A glutamate on one strand of a bacterial TusA-related sulfurtransferase lies between the two chains of the starting antibody fragment, forming salt bridges with the heavy chain (HC) and the light chain (LC). A helix and several loops flank this part of the target.

Target sequence: MAVKFEQTGDGAYSLDVRGYSCPHPQMYTKKALEKMAAGDVLTLQFDNPSSGESILAMCESSGNELIDRADGSDGSTWKIQKA

Starting antibody: VH: DVQLQESGPSLVKPSQTLSLTCSVTGDSIRYRSWSWIRKFPGNRLEYMGYVGLSGSAHYNPSLKSRISITRDTSKNQYYLDLNSVTTEDTATYYCANKRLDYWGQGTLVTVSA VL: DIVLTQSPATLSVTPGNSVSLSCRASQSVDRSLHWYQQKSHESPRLLIKYIYRRDSGIPSRFRGRGRGTRFRLSINSVETEDFGMYFCQQSPSKNRTFGGGTKLEIK

Structure prediction before any mutation:
Amino acid sequence: MAVKFEQTGDGAYSLDVRGYSCPHPQMYTKKALEKMAAGDVLTLQFDNPSSGESILAMCESSGNELIDRADGSDGSTWKIQKA
Amino acid sequence: DVQLQESGPSLVKPSQTLSLTCSVTGDSIRYRSWSWIRKFPGNRLEYMGYVGLSGSAHYNPSLKSRISITRDTSKNQYYLDLNSVTTEDTATYYCANKRLDYWGQGTLVTVSA
Amino acid sequence: DIVLTQSPATLSVTPGNSVSLSCRASQSVDRSLHWYQQKSHESPRLLIKYIYRRDSGIPSRFRGRGRGTRFRLSINSVETEDFGMYFCQQSPSKNRTFGGGTKLEIK
Repeated sequence: MAVKFEQTGDGAYSLDVRGYSCPHPQMYTKKALEKMAAGDVLTLQFDNPSSGESILAMCESSGNELIDRADGSDGSTWKIQKA
Repeated sequence: DVQLQESGPSLVKPSQTLSLTCSVTGDSIRYRSWSWIRKFPGNRLEYMGYVGLSGSAHYNPSLKSRISITRDTSKNQYYLDLNSVTTEDTATYYCANKRLDYWGQGTLVTVSA
Repeated sequence: DIVLTQSPATLSVTPGNSVSLSCRASQSVDRSLHWYQQKSHESPRLLIKYIYRRDSGIPSRFRGRGRGTRFRLSINSVETEDFGMYFCQQSPSKNRTFGGGTKLEIK
């Protein structure tokens, strides 16, 4: 089961980690952000309810910024800007 | 979307503690880090510090012995306490998220005897 | 602390003309240089993050460029709503700093 990390435009990336449980959504999100330049934006999809808090904690510790958050019953789509 | 509103006194006497509240609506404060910024007469902006997701804070070194930034997630508020104020602390105080893309309207605090 | 020096302090322009505002950092801020506008009696408004990236709703006449220690904000065909203060701001340091500002005023 391969994690899907793709460039979707100039300075824009997507990462789909739906179907993964802790710690993988946070771990893959961190790895994706490490490959991005400052100011680039990651659109992240995940559906494990507990992953949101771990992803927020990783962003605070790394300095990356949550800039948009859409949470629903079917999962979440967040946008994170690389610092 | 996210809205911030400063509240607190507009006049504080020298040597007292300046205490301000930022009320946040439109999202829970637990999802972001939150800042205080002030603008002095003459349009100089100073970043004062922030409180993070864990409730820990980082402060501008120039203020380090006088400043406290705290939060209460149950009230969706965060706070500034600035001790031992002087007239040089007269400024407009803003709350904002750490990214600095959401700002409150600002509140003028005058420090005067 | 990283000191940001903005020039000129005041810039007078006739609407329709173009201007360029300067921000110089005392040490490299890499790409983490941002621009804010503040009009009279308003809060600061984010214009541009990370040198080039306009925030949502910012007109394309606002453009940023630069790298390292030297940065510029350009405003093509200045409109009457553009007058006010402009500040640069750096974020790589946790002790974030603002420039002293450039006042853009009508000539």

All structures and outcomes here are computed, and none has been checked by experiment. Numbering runs sequentially along each chain. Residues marked HC or LC belong to the antibody, and unmarked ones to the target. Each mutant is compared with the parent sequence, the best design so far.

## LC Y50H

LC Tyr50, in CDR-L2, rests against Ala38, Gly39, Gln81 and Ala83. With histidine here, predicted affinity falls sharply and the complex cannot be modelled reliably. The smaller, more polar ring may cover this patch less well.

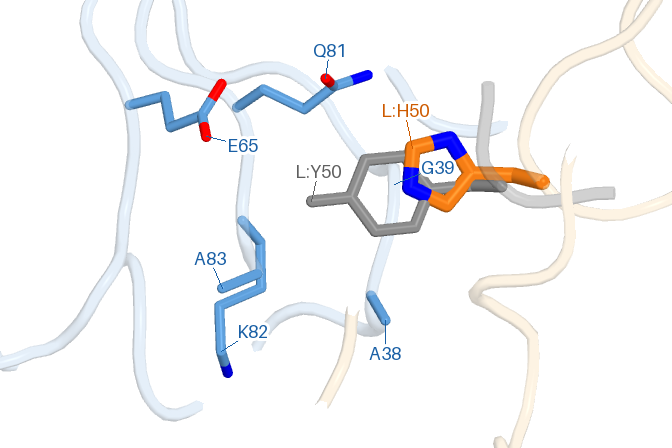
LC Y50H near target Ala38, Gly39, Gln81 and Ala83, with the old side chain gray, the new one orange and target residues blue. Dashes in these pictures mark polar contacts in a single prediction; the text follows the consensus of the predictions, so the two can differ.

## HC L53P

HC Leu53, in CDR-H2, lies against the helix residues Leu56 and Glu60, and its backbone hydrogen-bonds to Glu60. Predicted affinity is higher with proline, and this mutant becomes the parent sequence.

Proline keeps the packing, while HC Ser54 now supplies the backbone bond to Glu60. HC Tyr31 gains contact with Leu66 and HC Arg32 bonds to the Ile67 backbone, although LC Arg53 stops packing against Gly39. The compact ring may hold the loop in a shape that suits the helix.

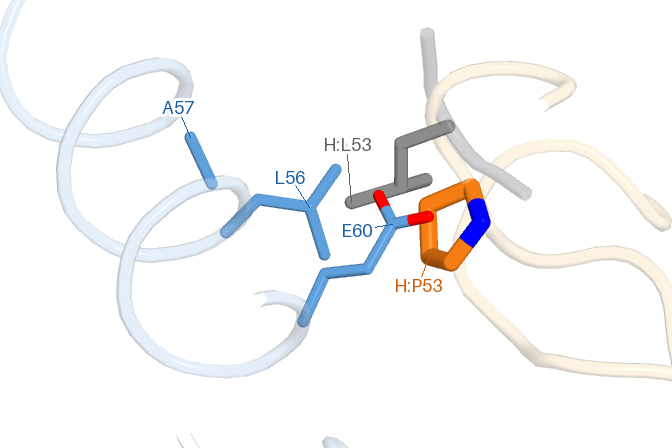
HC L53P beside target Leu56, Ala57 and Glu60.

## LC R31Y

LC Arg31, in CDR-L1, touches Ala38 and hydrogen-bonds to its backbone. The swap gives much lower predicted affinity and no dependable binding mode. A stiff aromatic ring probably cannot reach that backbone as flexible arginine does.

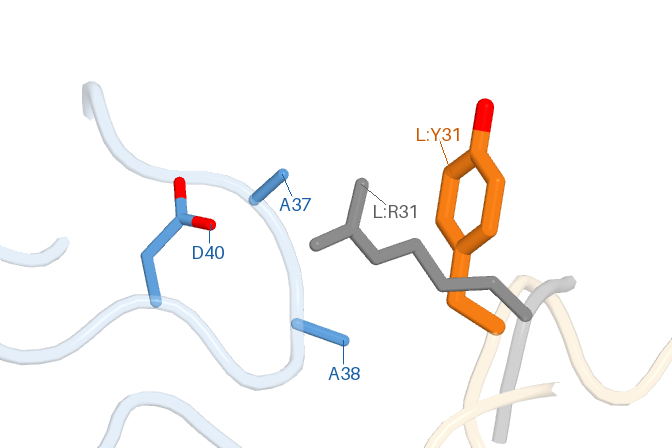
LC R31Y with target Ala37, Ala38 and Asp40.

## HC R30T/R99F and LC R31H/Y50R

HC Arg30 forms a salt bridge with Glu53, while HC Arg99 contacts Glu65, Ile67 and Gln81. LC Arg31 and LC Tyr50 meet the loop at Ala38. Predicted affinity falls steeply, leaving the antibody's placement uncertain. With partners changed across the whole site, no single swap can be blamed.

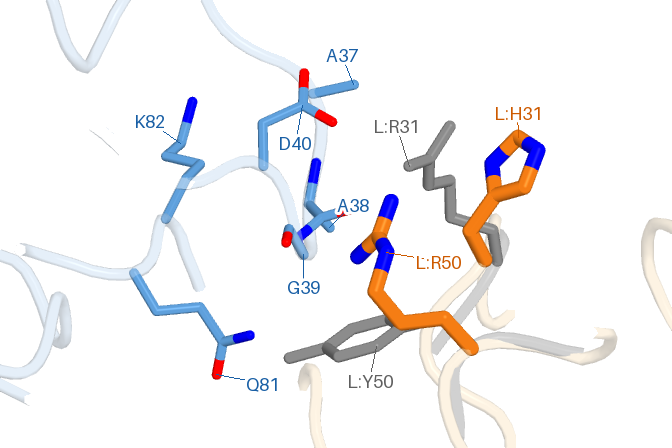
LC Y50R/R31H, overlaid on the parent's pose, near target Ala38, Gly39 and Gln81.

## HC K98Y

HC Lys98, in CDR-H3, only grazes Gly63 and Glu65. Tyrosine makes predicted affinity far lower, and no credible complex emerges. Such faint contacts do not explain the loss, though positive charge near Glu65 or limited room could matter.

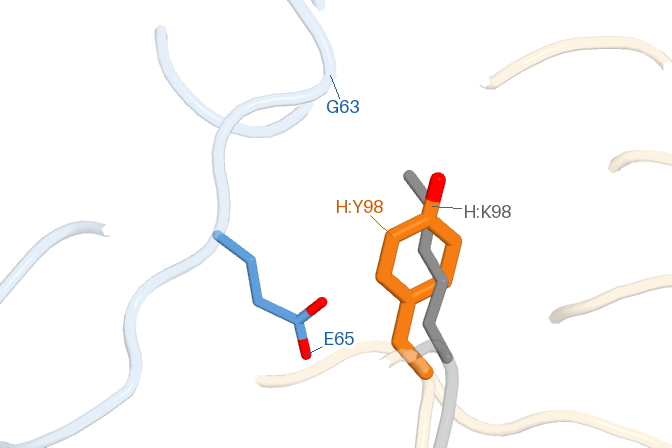
HC K98Y, overlaid on the parent's pose, beside target Gly63 and Glu65.

## LC S32I

LC Ser32, in CDR-L1, makes only slight contact with Ala38. Predicted affinity drops heavily with isoleucine, and the docking becomes unreliable. The contacts offer little explanation, but a branched side chain might crowd neighboring antibody residues.

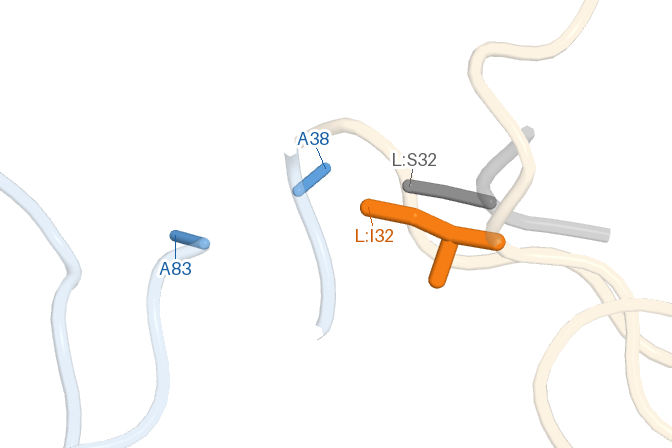
LC S32I near target Ala38 and Ala83.

## HC S54N

HC Ser54 hydrogen-bonds to Glu60 through its backbone and side chain. For the asparagine mutant, predicted affinity is much lower and the binding mode is unresolved. Asparagine can also donate hydrogen bonds, but its extra length probably spoils the close fit around the carboxylate.

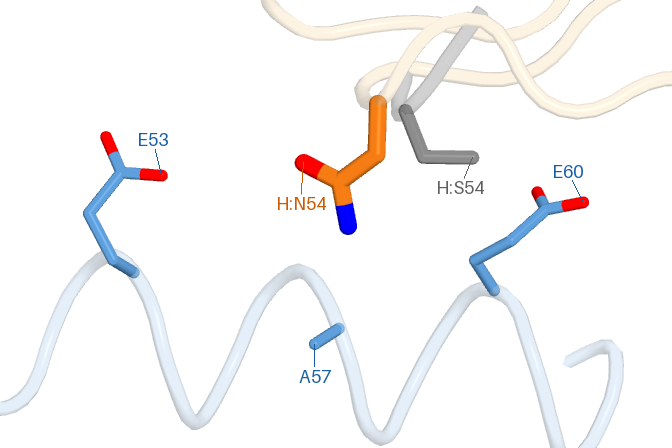
HC S54N facing target Glu53, Ala57 and Glu60.

## HC K98H and LC D30Y/Y50H/R53Y

HC Lys98 brushes Gly63 and Glu65, and LC Asp30 has no lasting target contact. LC Tyr50 covers Ala38, Gly39 and Gln81, while LC Arg53 bonds to the Gly39 backbone and pairs with Asp40. Predicted affinity falls a long way, with no trustworthy pose. LC Y50H was already damaging alone, so the other swaps cannot be judged.

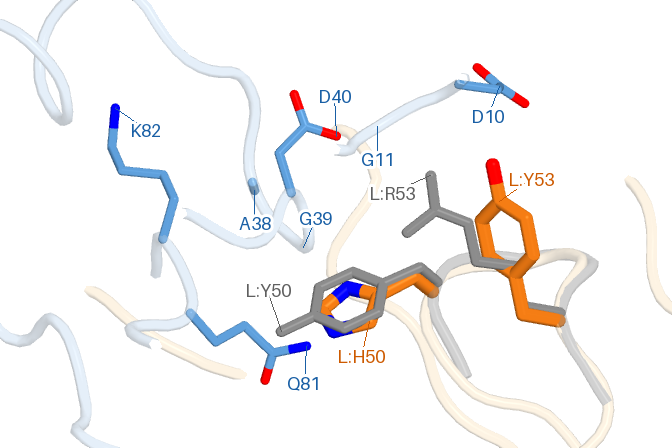
LC Y50H/R53Y, overlaid on the parent's pose, near target Ala38, Gly39, Asp40 and Gln81.

## HC P53R

HC Pro53 sits against Leu56 and Glu60. Arginine brings a large fall in predicted affinity, and the antibody finds no convincing position. Although the helix is acidic, this spot seems to prefer compact nonpolar packing to a long, charged side chain.

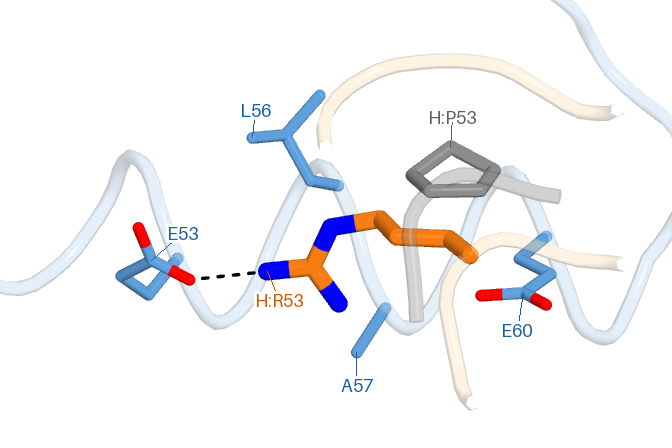
HC P53R with target Glu53, Leu56, Ala57 and Glu60.

## HC R99P

HC Arg99, in CDR-H3, lies along Glu65 and Ile67 and hydrogen-bonds to Gln81, although its original salt bridge with Glu65 is absent in the parent sequence. Predicted affinity rises, and the swap is carried forward.

Proline touches only Glu65, but HC Ser33 now hydrogen-bonds to that glutamate through its backbone and side chain. Removing the long arginine may let Glu65 settle against CDR-H1.

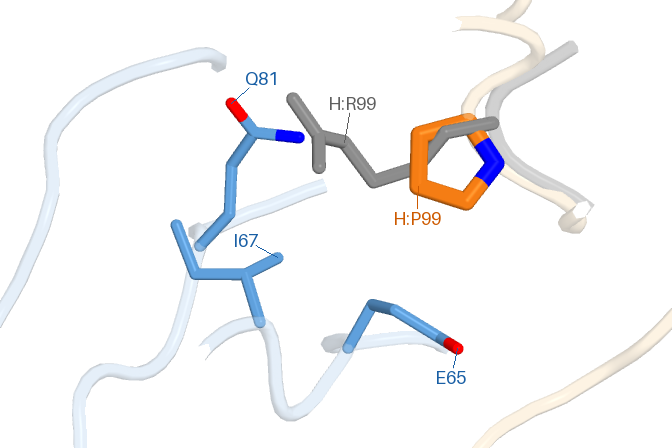
HC R99P beside target Glu65, Ile67 and Gln81.

## HC P99I/D101N and LC Y52N/P92K

HC Pro99 rests on Glu65, whereas HC Asp101, LC Tyr52 and LC Pro92 make no persistent target contact. Together the swaps give higher predicted affinity, and all enter the parent sequence.

HC Ile99 still meets Glu65, and the other new residues stay clear of the target. HC Lys98 now packs against Glu65, while HC Tyr31 loses Leu56 and LC Arg31 loses its packing with Ala38. A more positive net charge may suit this acidic site, but the gain cannot be assigned to one swap.

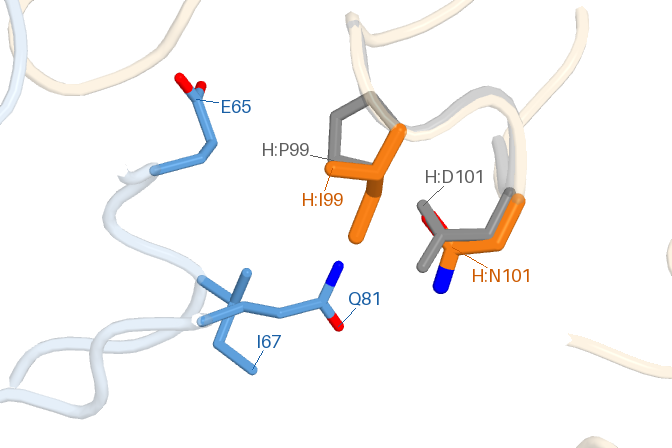
HC P99I/D101N with target Glu65, Ile67 and Gln81.

## HC R30P/Y31H/P53A/S56Y

HC Arg30 pairs with Glu53, and HC Tyr31 lies against Leu66 and Arg69. HC Pro53 contacts Leu56 and Glu60, and HC Ser56 skims Glu60. Predicted affinity is far lower.

HC Pro30 gives up the salt bridge, HC His31 keeps only Arg69, and HC Ala53 hardly reaches Leu56. The salt bridge from HC Asp27 to Arg69 and the bonds from HC Ser54 to Glu60 also disappear. Glu60 instead meets HC Tyr56, HC Tyr50 and LC Lys94, and HC Lys98 forms a salt bridge with Glu65. These new contacts apparently cannot replace the lost ones.

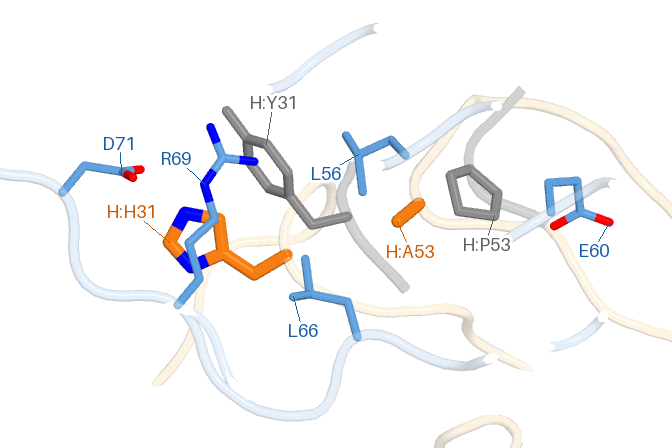
HC Y31H/P53A near target Leu56, Glu60, Leu66 and Arg69.

## HC S28Q/G52N/I99Y and LC Y50S

HC Ser28 and HC Gly52 lightly touch Arg69 and Glu60, respectively, and HC Ile99 contacts Glu65. LC Tyr50 covers Ala38 and Gly39 and hydrogen-bonds to Gln81. Predicted affinity plunges, and no reliable complex is obtained. Added HC bulk, loss of the LC ring, or both could be responsible.

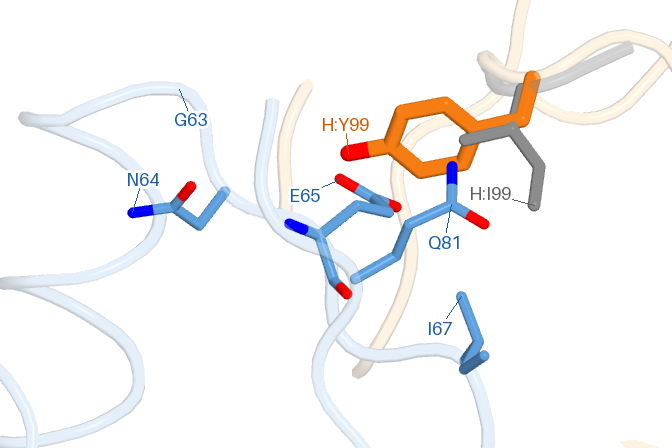
HC I99Y, overlaid on the parent's pose, near target Glu65, Ile67 and Gln81.

## LC Y50S

Here LC Tyr50, with its contacts to Ala38, Gly39 and Gln81, is changed alone. Predicted affinity again falls sharply, and the pose is uncertain, so this swap could account for the previous result by itself. Serine keeps a hydroxyl but presumably is too short to cover the loop or reach Gln81.

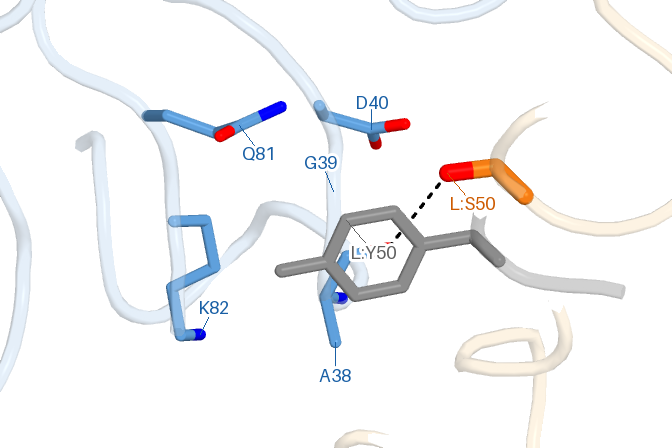
LC Y50S beside target Ala38, Gly39 and Gln81.

## LC R53F

LC Arg53, in CDR-L2, hydrogen-bonds to the Gly39 backbone and forms a salt bridge with Asp40. Phenylalanine leaves predicted affinity much lower, without a well-defined complex. Its ring has neither charge nor a hydrogen-bond donor, which likely explains the loss.

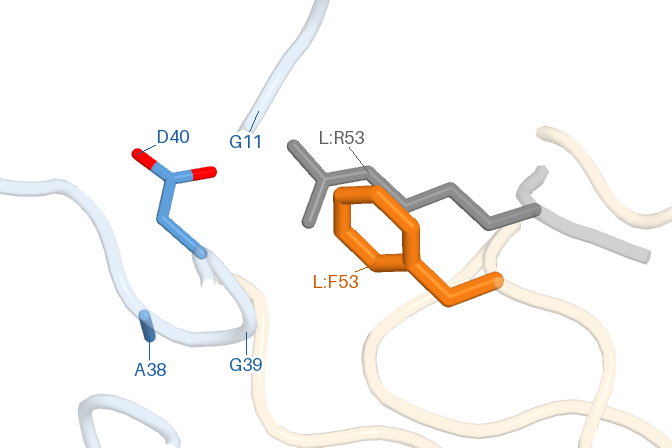
LC R53F facing target Gly11, Gly39 and Asp40.

## HC R30H/S54N/S56N and LC Y50A

HC Arg30 pairs with Glu53, HC Ser54 bonds to Glu60, and HC Ser56 grazes that same glutamate. LC Tyr50 spans Ala38, Gly39 and Gln81. The fall in predicted affinity is large, and the antibody cannot be placed with confidence. This agrees with the earlier single swaps at HC Ser54 and LC Tyr50, without separating their effects.

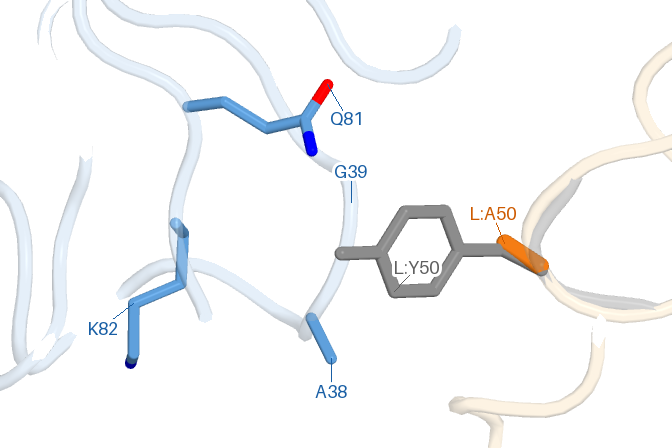
LC Y50A, overlaid on the parent's pose, near target Ala38, Gly39 and Gln81.

## The resulting design

The best design carries HC L53P/R99I/D101N and LC Y52N/P92K. Its predicted affinity is far higher than that of the starting antibody, and its interface is modelled with confidence.

Final sequence: VH: DVQLQESGPSLVKPSQTLSLTCSVTGDSIRYRSWSWIRKFPGNRLEYMGYVGPSGSAHYNPSLKSRISITRDTSKNQYYLDLNSVTTEDTATYYCANKILNYWGQGTLVTVSA VL: DIVLTQSPATLSVTPGNSVSLSCRASQSVDRSLHWYQQKSHESPRLLIKYINRRDSGIPSRFRGRGRGTRFRLSINSVETEDFGMYFCQQSKSKNRTFGGGTKLEIK

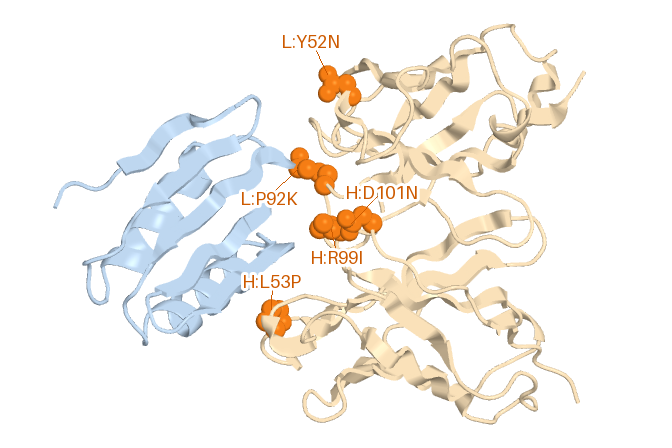
The whole final complex, with the target pale blue, the antibody pale orange and side chains that differ from the start as orange spheres.

## What the target wants

Along the helix, the predictions favor compact proline at HC 53 against Leu56 and a short serine at HC 54 bonding to Glu60. Around Glu65, they favor lysine at HC 98 and a modest nonpolar residue, proline or isoleucine, at HC 99, with HC Ser33 supplying hydrogen bonds.

CDR-H1 completes the modelled HC interface: HC Asp27 pairs with Arg69, HC Arg30 with Glu53, HC Tyr31 covers Leu66 and Arg69, and HC Arg32 bonds to the Ile67 backbone. None of these was swapped alone, so their individual value is less certain.

On the other side, the predictions favor tyrosine at LC 50 over Ala38 and Gly39, reaching Gln81, and arginine at LC 53 for Gly39 and Asp40. They argue against shrinking that tyrosine, making LC Arg31, LC Arg53 or HC Lys98 aromatic, placing arginine at HC 53, and enlarging LC Ser32 or HC Ser54.